Designing a nanobody against an iron-sulfur cluster assembly accessory protein

The starting design is a 124-residue nanobody, and its target is an iron-sulfur cluster assembly accessory protein from an Archaeoglobi archaeon. All structures and binding outcomes here are computed rather than measured.

Target sequence: MVSISEEAIEEIKNVMEAEGLENSYLRIYISGVNCSGVQFGLALDDEVREGDVKTEIGGINVVYEEILEDYLKDIEISVIDTEFGKRFLIKTSSPDFCGSCGGC

Starting design: QVQLVESGGGLVQAGDSLRLACAASGITSSIKIMGWFRQAPGKEREYIARISRNGGSTYYADSVKGRYTISRDNAKNTAYLQMNSLKPEDTANYYCAAGSRYLPVGPDYGFQYWGQGTQVTVSS

This is the structural model for those sequences.
Amino acid sequence: MVSISEEAIEEIKNVMEAEGLENSYLRIYISGVNCSGVQFGLALDDEVREGDVKTEIGGINVVYEEILEDYLKDIEISVIDTEFGKRFLIKTSSPDFCGSCGGC
Amino acid sequence: QVQLVESGGGLVQAGDSLRLACAASGITSSIKIMGWFRQAPGKEREYIARISRNGGSTYYADSVKGRYTISRDNAKNTAYLQMNSLKPEDTANYYCAAGSRYLPVGPDYGFQYWGQGTQVTVSS
């Protein structure tokens, strides 16, 4: 299933609290596709839509479209500190999308 | 659709202050974050500051921390960048950015809308 590191959970909760969004959903979505595979994004959303899967991870309500289930089976969401602020990393074991790309 | 227009750039002396403004228009209710980037000639674009809608979360790059202050007036849909103690290395084209996401992932800092840029030149 989706896993979220303790540090990532804490940062998401801190953002929610700072913005008054404690009742929002963490939405996982596809932001793009490249040679490394599917790229994911994170959003704070106040709706659950038809075709969404809803779950809870570390006290955070998580939603995503059901069609993404296979892509999200083994994803790991983490956060790092950078010179430019905190940045989320989403690691996946999804199949290599660029079968004809030599340099992935 | 959101449009962003920067203003307040110009030529200043080292040690001077300058205040940039970024006015948003269009569907501004979707804007959750606003930020500033800069790009010096021959360099990659640098992410320098961000502010959330409620002002509860801010970010500053180390290169500007303590000298730059980002603020936001939601009634005017405008973000401001106060730049103090300017140095020649701050010379760059400054871009405003806005987005609908609070949680940056990978190279995606959550910004979808970009201004045209305003030039800041700091002479010694």
């Amino acid at each position: 299933m989706v896993s979220i590191s303790e540090e990532a959970i804490e940062e998401i909760k801190n953002v929610m609290e700072a913005e008054g969004l404690e009742n929002s959903y963490l939405r996982i979505y596809i932001s793009g596709v490249n040679c490394s595979g599917v790229q994911f994004g994170l959003a704070l959303d106040d709706e659950v839509r038809e075709g969404d899967v809803k779950t809870e991870i570390g006290g955070i309500n998580v939603v995503y479209e059901e069609i993404l289930e296979d892509y999200l089976k083994d994803i790991e969401i983490s956060v790092i500190d950078t010179e430019f602020g905190k940045r989320f990393l989403i690691k996946t074991s999804s199949p290599d999308f660029c079968g004809s790309c030599g340099g992935c | 659709q959101v449009q962003l227009v920067e203003s307040g750039g110009g030529l200043v002396q080292a040690g001077d202050s300058l205040r940039l403004a970024c006015a948003a228009s269009g569907i501004t209710s979707s804007i959750k974050i606003m930020g500033w980037f800069r790009q010096a000639p021959g360099k990659e674009r640098e992410y320098i500051a961000r502010i959330s809608r409620n002002g509860g979360s801010t970010y500053y790059a180390d290169s500007v921390k303590g000298r730059y202050t980002i603020s936001r007036d939601n009634a005017k849909n405008t973000a401001y960048l106060q730049m103090n103690s300017l140095k020649p290395e701050d010379t760059a084209n400054y871009y405003c950015a806005a987005g609908s996401r609070y949680l940056p992932v990978g190279p995606d800092y959550g910004f979808q809308y970009w201004g045209q840029g305003t030039q800041v030149t700091v002479s010694s």

Residues are numbered sequentially along each chain, without an antibody numbering scheme. The binder's CDR3 loop lays Y102, L103 and V105 on a hydrophobic patch that includes target V15, L42, L44 and F88, while binder P104 and G106 form backbone hydrogen bonds with that F88. In CDR2, S52 and N54 hydrogen-bond to E19 on a target helix. Binder Y47, Y59 and A61 rest against F84 in a target loop.

1. Problem: Is the S52G variant predicted to be a poorer binder than the starting design? Solution: No, a far better one. The binder gives up serine's hydrogen bond to target E19, but the backbone of neighbouring R53 gains one. Removing the side chain may let the glutamate settle against the CDR2 backbone. S52G is carried forward.

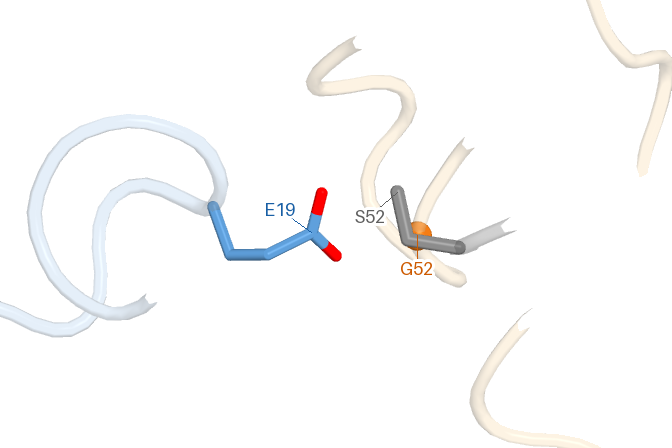
S52G beside target E19, with the old side chain gray, the new one orange and target residues blue. Throughout, dashed lines are the polar contacts of just the one model drawn; the text counts only contacts that most of the models share.

2. Problem: Would S57Y with S100R be a gain or a loss for binding? Solution: A predicted gain. In CDR2, serine 57 only grazes target A18, whereas tyrosine lies against target V15 and E19, hydrogen-bonds to E11 and bonds to E19 through its backbone. Binder position 100 makes no lasting contact either way. The tyrosine is the likelier contributor, though the pair is not separated. Both replacements are kept.

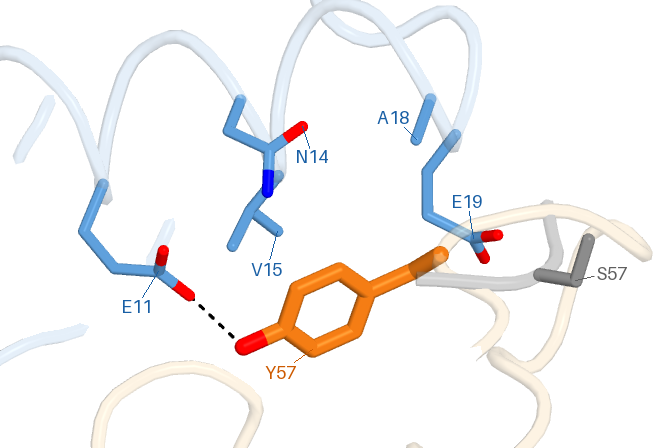
S57Y with target E11, N14, V15, A18 and E19.

3. Problem: Is P104L likely to make the binder stickier toward the target? Solution: No, it is predicted to be far less sticky. This CDR3 position switches its backbone hydrogen bond from target F88 to L42, the leucine presses on target L42, L44 and F88, and the binder shifts. Proline's rigidity probably holds the loop in register with the target strand.

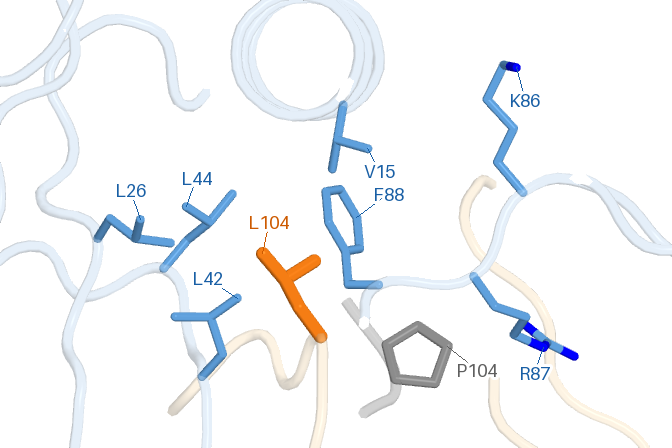
P104L among target residues including L42, L44 and F88.

4. Problem: What is the predicted effect of N54R with Y102L on binding? Solution: Strongly negative. Arginine 54 reaches target L21 but loses asparagine's hydrogen bond to the backbone of target E19. Leucine 102 still touches target V15 and E19, without tyrosine's L21 contact or hydrogen bond to E19. Either loss of polar bonding could matter.

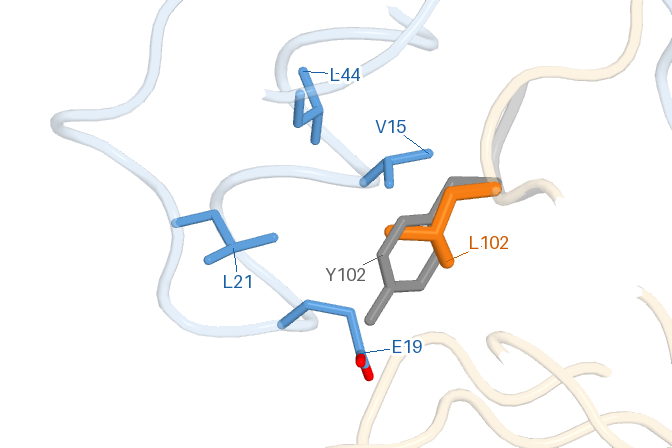
Y102L with target V15, E19, L21 and L44.

5. Problem: Is the variant with G52K and Y109R a poorer binder than the best design so far? Solution: Yes, far poorer in prediction. Beforehand, glycine 52 just brushes target E19 and tyrosine 109 rests on target F84 and R87. The variant cannot be placed reliably, so there are no new contacts to explain the result.

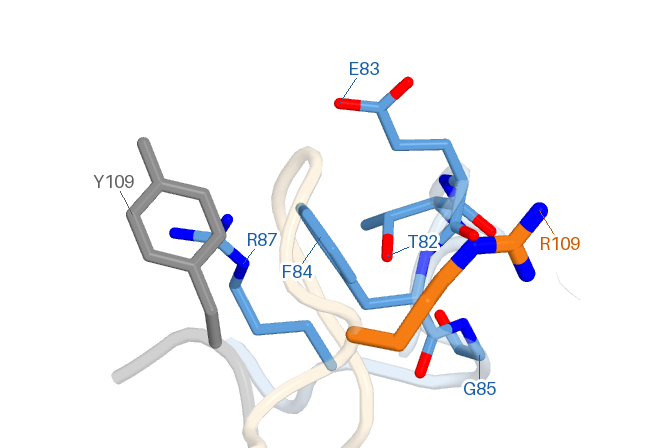
Y109R, laid onto the earlier design's pose, near target residues including F84 and R87.

6. Problem: Would Y57F be a gain or a loss for binding? Solution: Neither one, as predicted binding is about the same. Phenylalanine stays against target V15 and E19, while the hydrogen bonds to target E11 and E19 disappear. This suggests that the ring matters more than those bonds. Tyrosine stays.

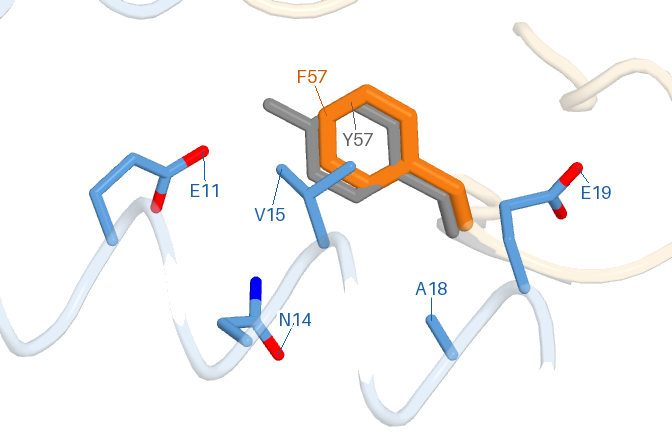
Y57F with target E11, N14, V15, A18 and E19.

7. Problem: Are G52S and Y109F together likely to make the binder stickier? Solution: No, it is expected to be less sticky. Phenylalanine 109 preserves the contacts with target F84 and R87. Serine 52 recovers its hydrogen bond to target E19, but binder Y102 loses its own and Y57 no longer rests on that glutamate. Given the first variant, serine is the likelier cause.

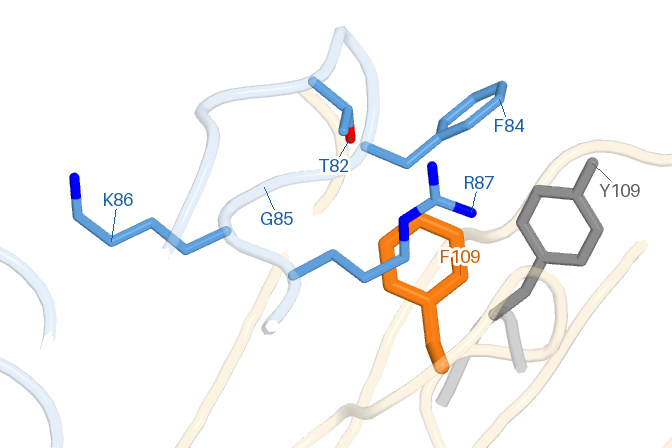
Y109F near target residues including F84 and R87.

8. Problem: What is the computed effect of Y57R on binding? Solution: Strongly negative. Arginine trades tyrosine's hydrogen bond to target E11 for a salt bridge and lies along target N14, V15, A18 and E19. However, binder positions 56, 57 and 102 lose their hydrogen bonds to E19. The charge pair apparently cannot replace an aromatic ring against this helix.

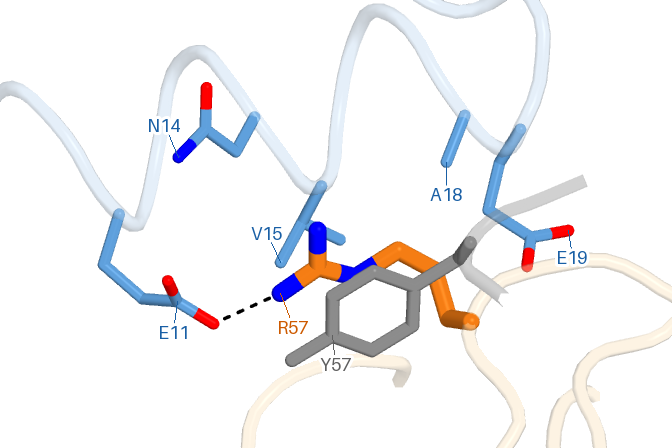
Y57R with target E11, N14, V15, A18 and E19.

9. Problem: Is the L103F variant a poorer binder than the best design so far? Solution: No, it is predicted to be better. Leucine in this CDR3 position touches target I12, L42, L44 and F88. Phenylalanine keeps those and adds V15, L26 and A43, probably filling the hydrophobic pocket between helix and strands more completely. L103F is carried forward.

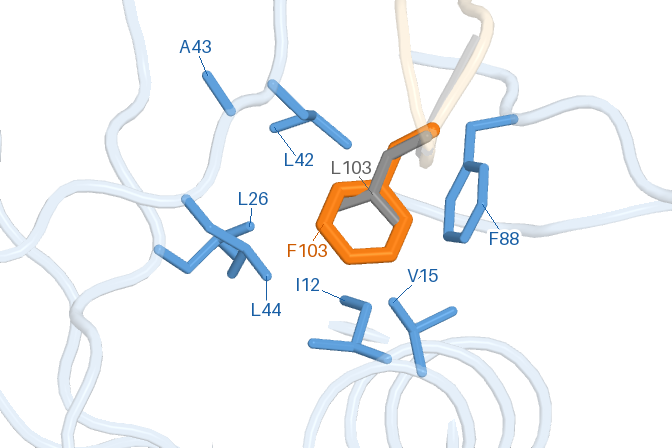
L103F with target I12, V15, L26, L42, A43, L44 and F88.

10. Problem: Would Y102E be a gain or a loss for binding? Solution: A large predicted loss. Tyrosine covers target V15, E19, L21 and L44 and hydrogen-bonds to E19. Glutamate keeps only L44, bonding to its backbone. A negative charge seems ill suited to a hydrophobic surface beside another glutamate.

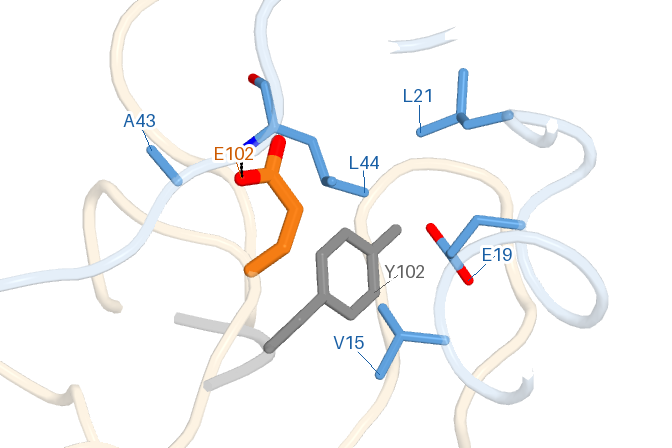
Y102E with target V15, E19, L21, A43 and L44.

11. Problem: Is G56K likely to make the binder stickier? Solution: No, it is modelled as far less sticky. Lysine retains this CDR2 position's backbone bond to target E19 and touches target A18, but the binder moves. Its K32 gains a salt bridge with target D46, while its F37 and Y47 lose hold of target F84. The loop may need glycine's small size or backbone freedom.

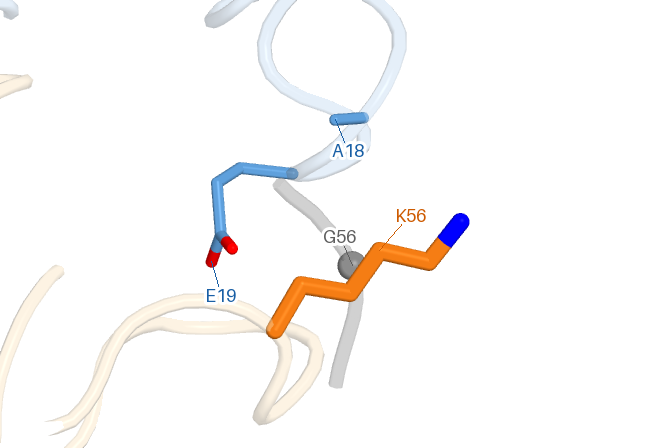
G56K with target A18 and E19.

12. Problem: What is the expected effect of G52V with N54R on binding? Solution: Strongly negative. Valine presses on target E19, which glycine hardly meets, and arginine retains asparagine's bonds to it. Binder G56 loses its bond to E19, and Y57 loses its packing there. Crowding around the glutamate is plausible, but neither replacement can be blamed alone.

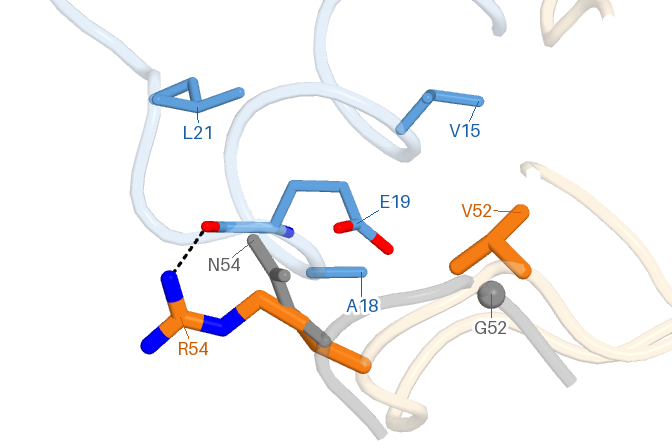
N54R and G52V with target V15, A18, E19 and L21.

13. Problem: Is the variant with F103I and D108E a poorer binder than the best design so far? Solution: Yes, it is predicted to be far poorer. Isoleucine loses the ring's contacts with target V15, L26 and A43. Binder position 108 goes from grazing target R87 to no lasting contact. An underfilled pocket is the likelier explanation, although D108E may contribute.

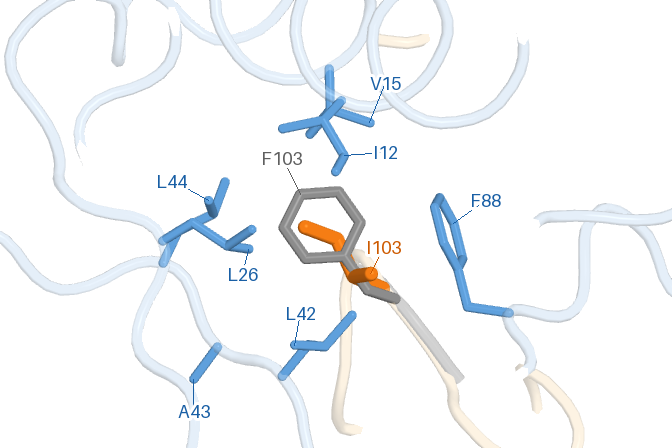
F103I with target I12, V15, L26, L42, A43, L44 and F88.

14. Problem: Would Y109G be a gain or a loss for binding? Solution: Neither one, with the prediction about the same. Glycine gives up tyrosine's packing against target F84 and R87. Those contacts appear dispensable, perhaps because other binder residues also cover F84. The replacement is not carried forward.

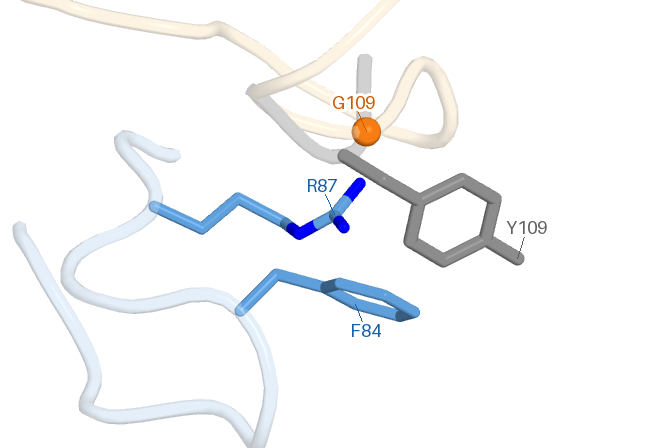
Y109G with target F84 and R87.

15. Problem: Is F103W likely to make the binder stickier? Solution: No, it is expected to be far less sticky. Tryptophan meets the same pocket residues except target A43. Meanwhile binder V105 loses target G41, and binder Y47 loses target E83 and G85. The larger ring may overfill the pocket and disturb the surrounding interface.

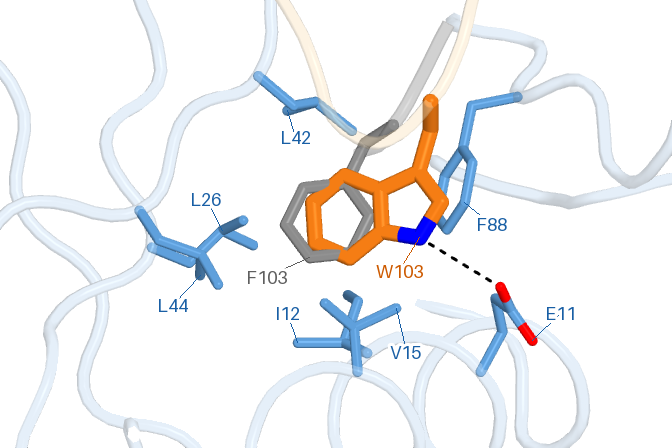
F103W among target residues including I12, V15, L26, L42, L44 and F88.

16. Problem: What is the predicted effect of G56L on binding? Solution: Strongly negative. Leucine touches target A18 but loses glycine's backbone bond to target E19, although binder Y57 gains one. Binder Y47 also loses target E83. These modest changes do not fully explain the drop, but together with G56K they suggest that the loop's shape depends on glycine.

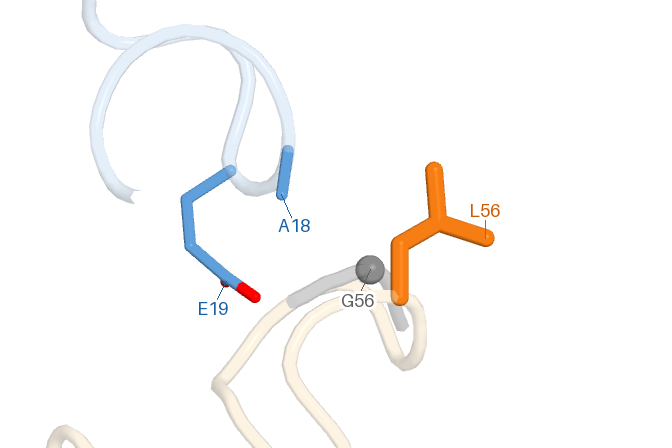
G56L with target A18 and E19.

17. Problem: Is the Y102P variant a poorer binder than the best design so far? Solution: Yes, it is computed to be far poorer. The replacement removes the ring that covers target V15, E19, L21 and L44, and no reliable bound arrangement emerges. Proline may also distort CDR3, though there are no contacts to confirm this.

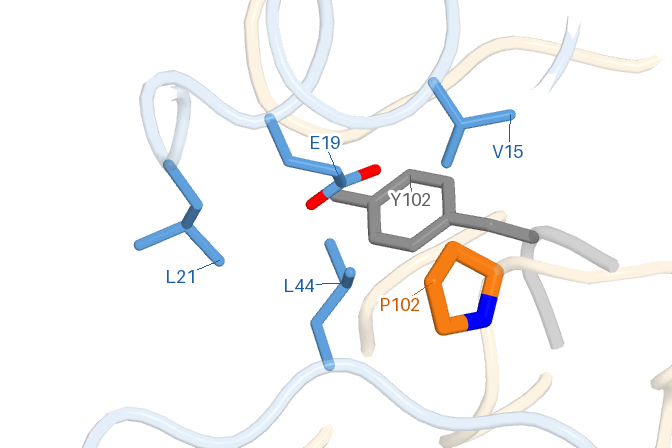
Y102P with target V15, E19, L21 and L44.

The best design overall is variant 9, which carries S52G, S57Y, S100R and L103F. It is predicted to bind far better than the starting design, and its interface is modelled with confidence.

Final design: QVQLVESGGGLVQAGDSLRLACAASGITSSIKIMGWFRQAPGKEREYIARIGRNGGYTYYADSVKGRYTISRDNAKNTAYLQMNSLKPEDTANYYCAAGRRYFPVGPDYGFQYWGQGTQVTVSS

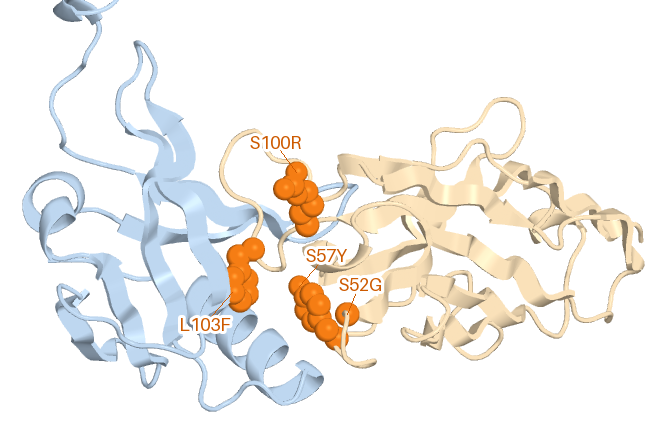
The final complex, with the target pale blue, the binder pale orange and side chains that differ from the start as orange spheres.

On this target, the predictions favor a binder that fills the hydrophobic pocket between helix and strands and surrounds target E19 with hydrogen bonds. In CDR3, they favor phenylalanine at 103, tyrosine at 102 for both packing and bonding, and proline at 104 for backbone pairing with target F88. In CDR2, they favor glycine at 52 and 56 and an aromatic ring at 57, either tyrosine or phenylalanine. Binder N54 is worth retaining, though it is only replaced alongside other changes. Binder F37, Y47, F111 and W114 cover target F84, while the side chain at binder 109 appears optional and R100 has no demonstrated role.

The predictions disfavor added bulk at the two CDR2 glycines, charged replacements for the rings at 57 and 102, proline at 102, leucine at 104 and tryptophan at 103. They give little reward for a new salt bridge or hydrogen bond that comes at the cost of the existing fit around target E19 and F84.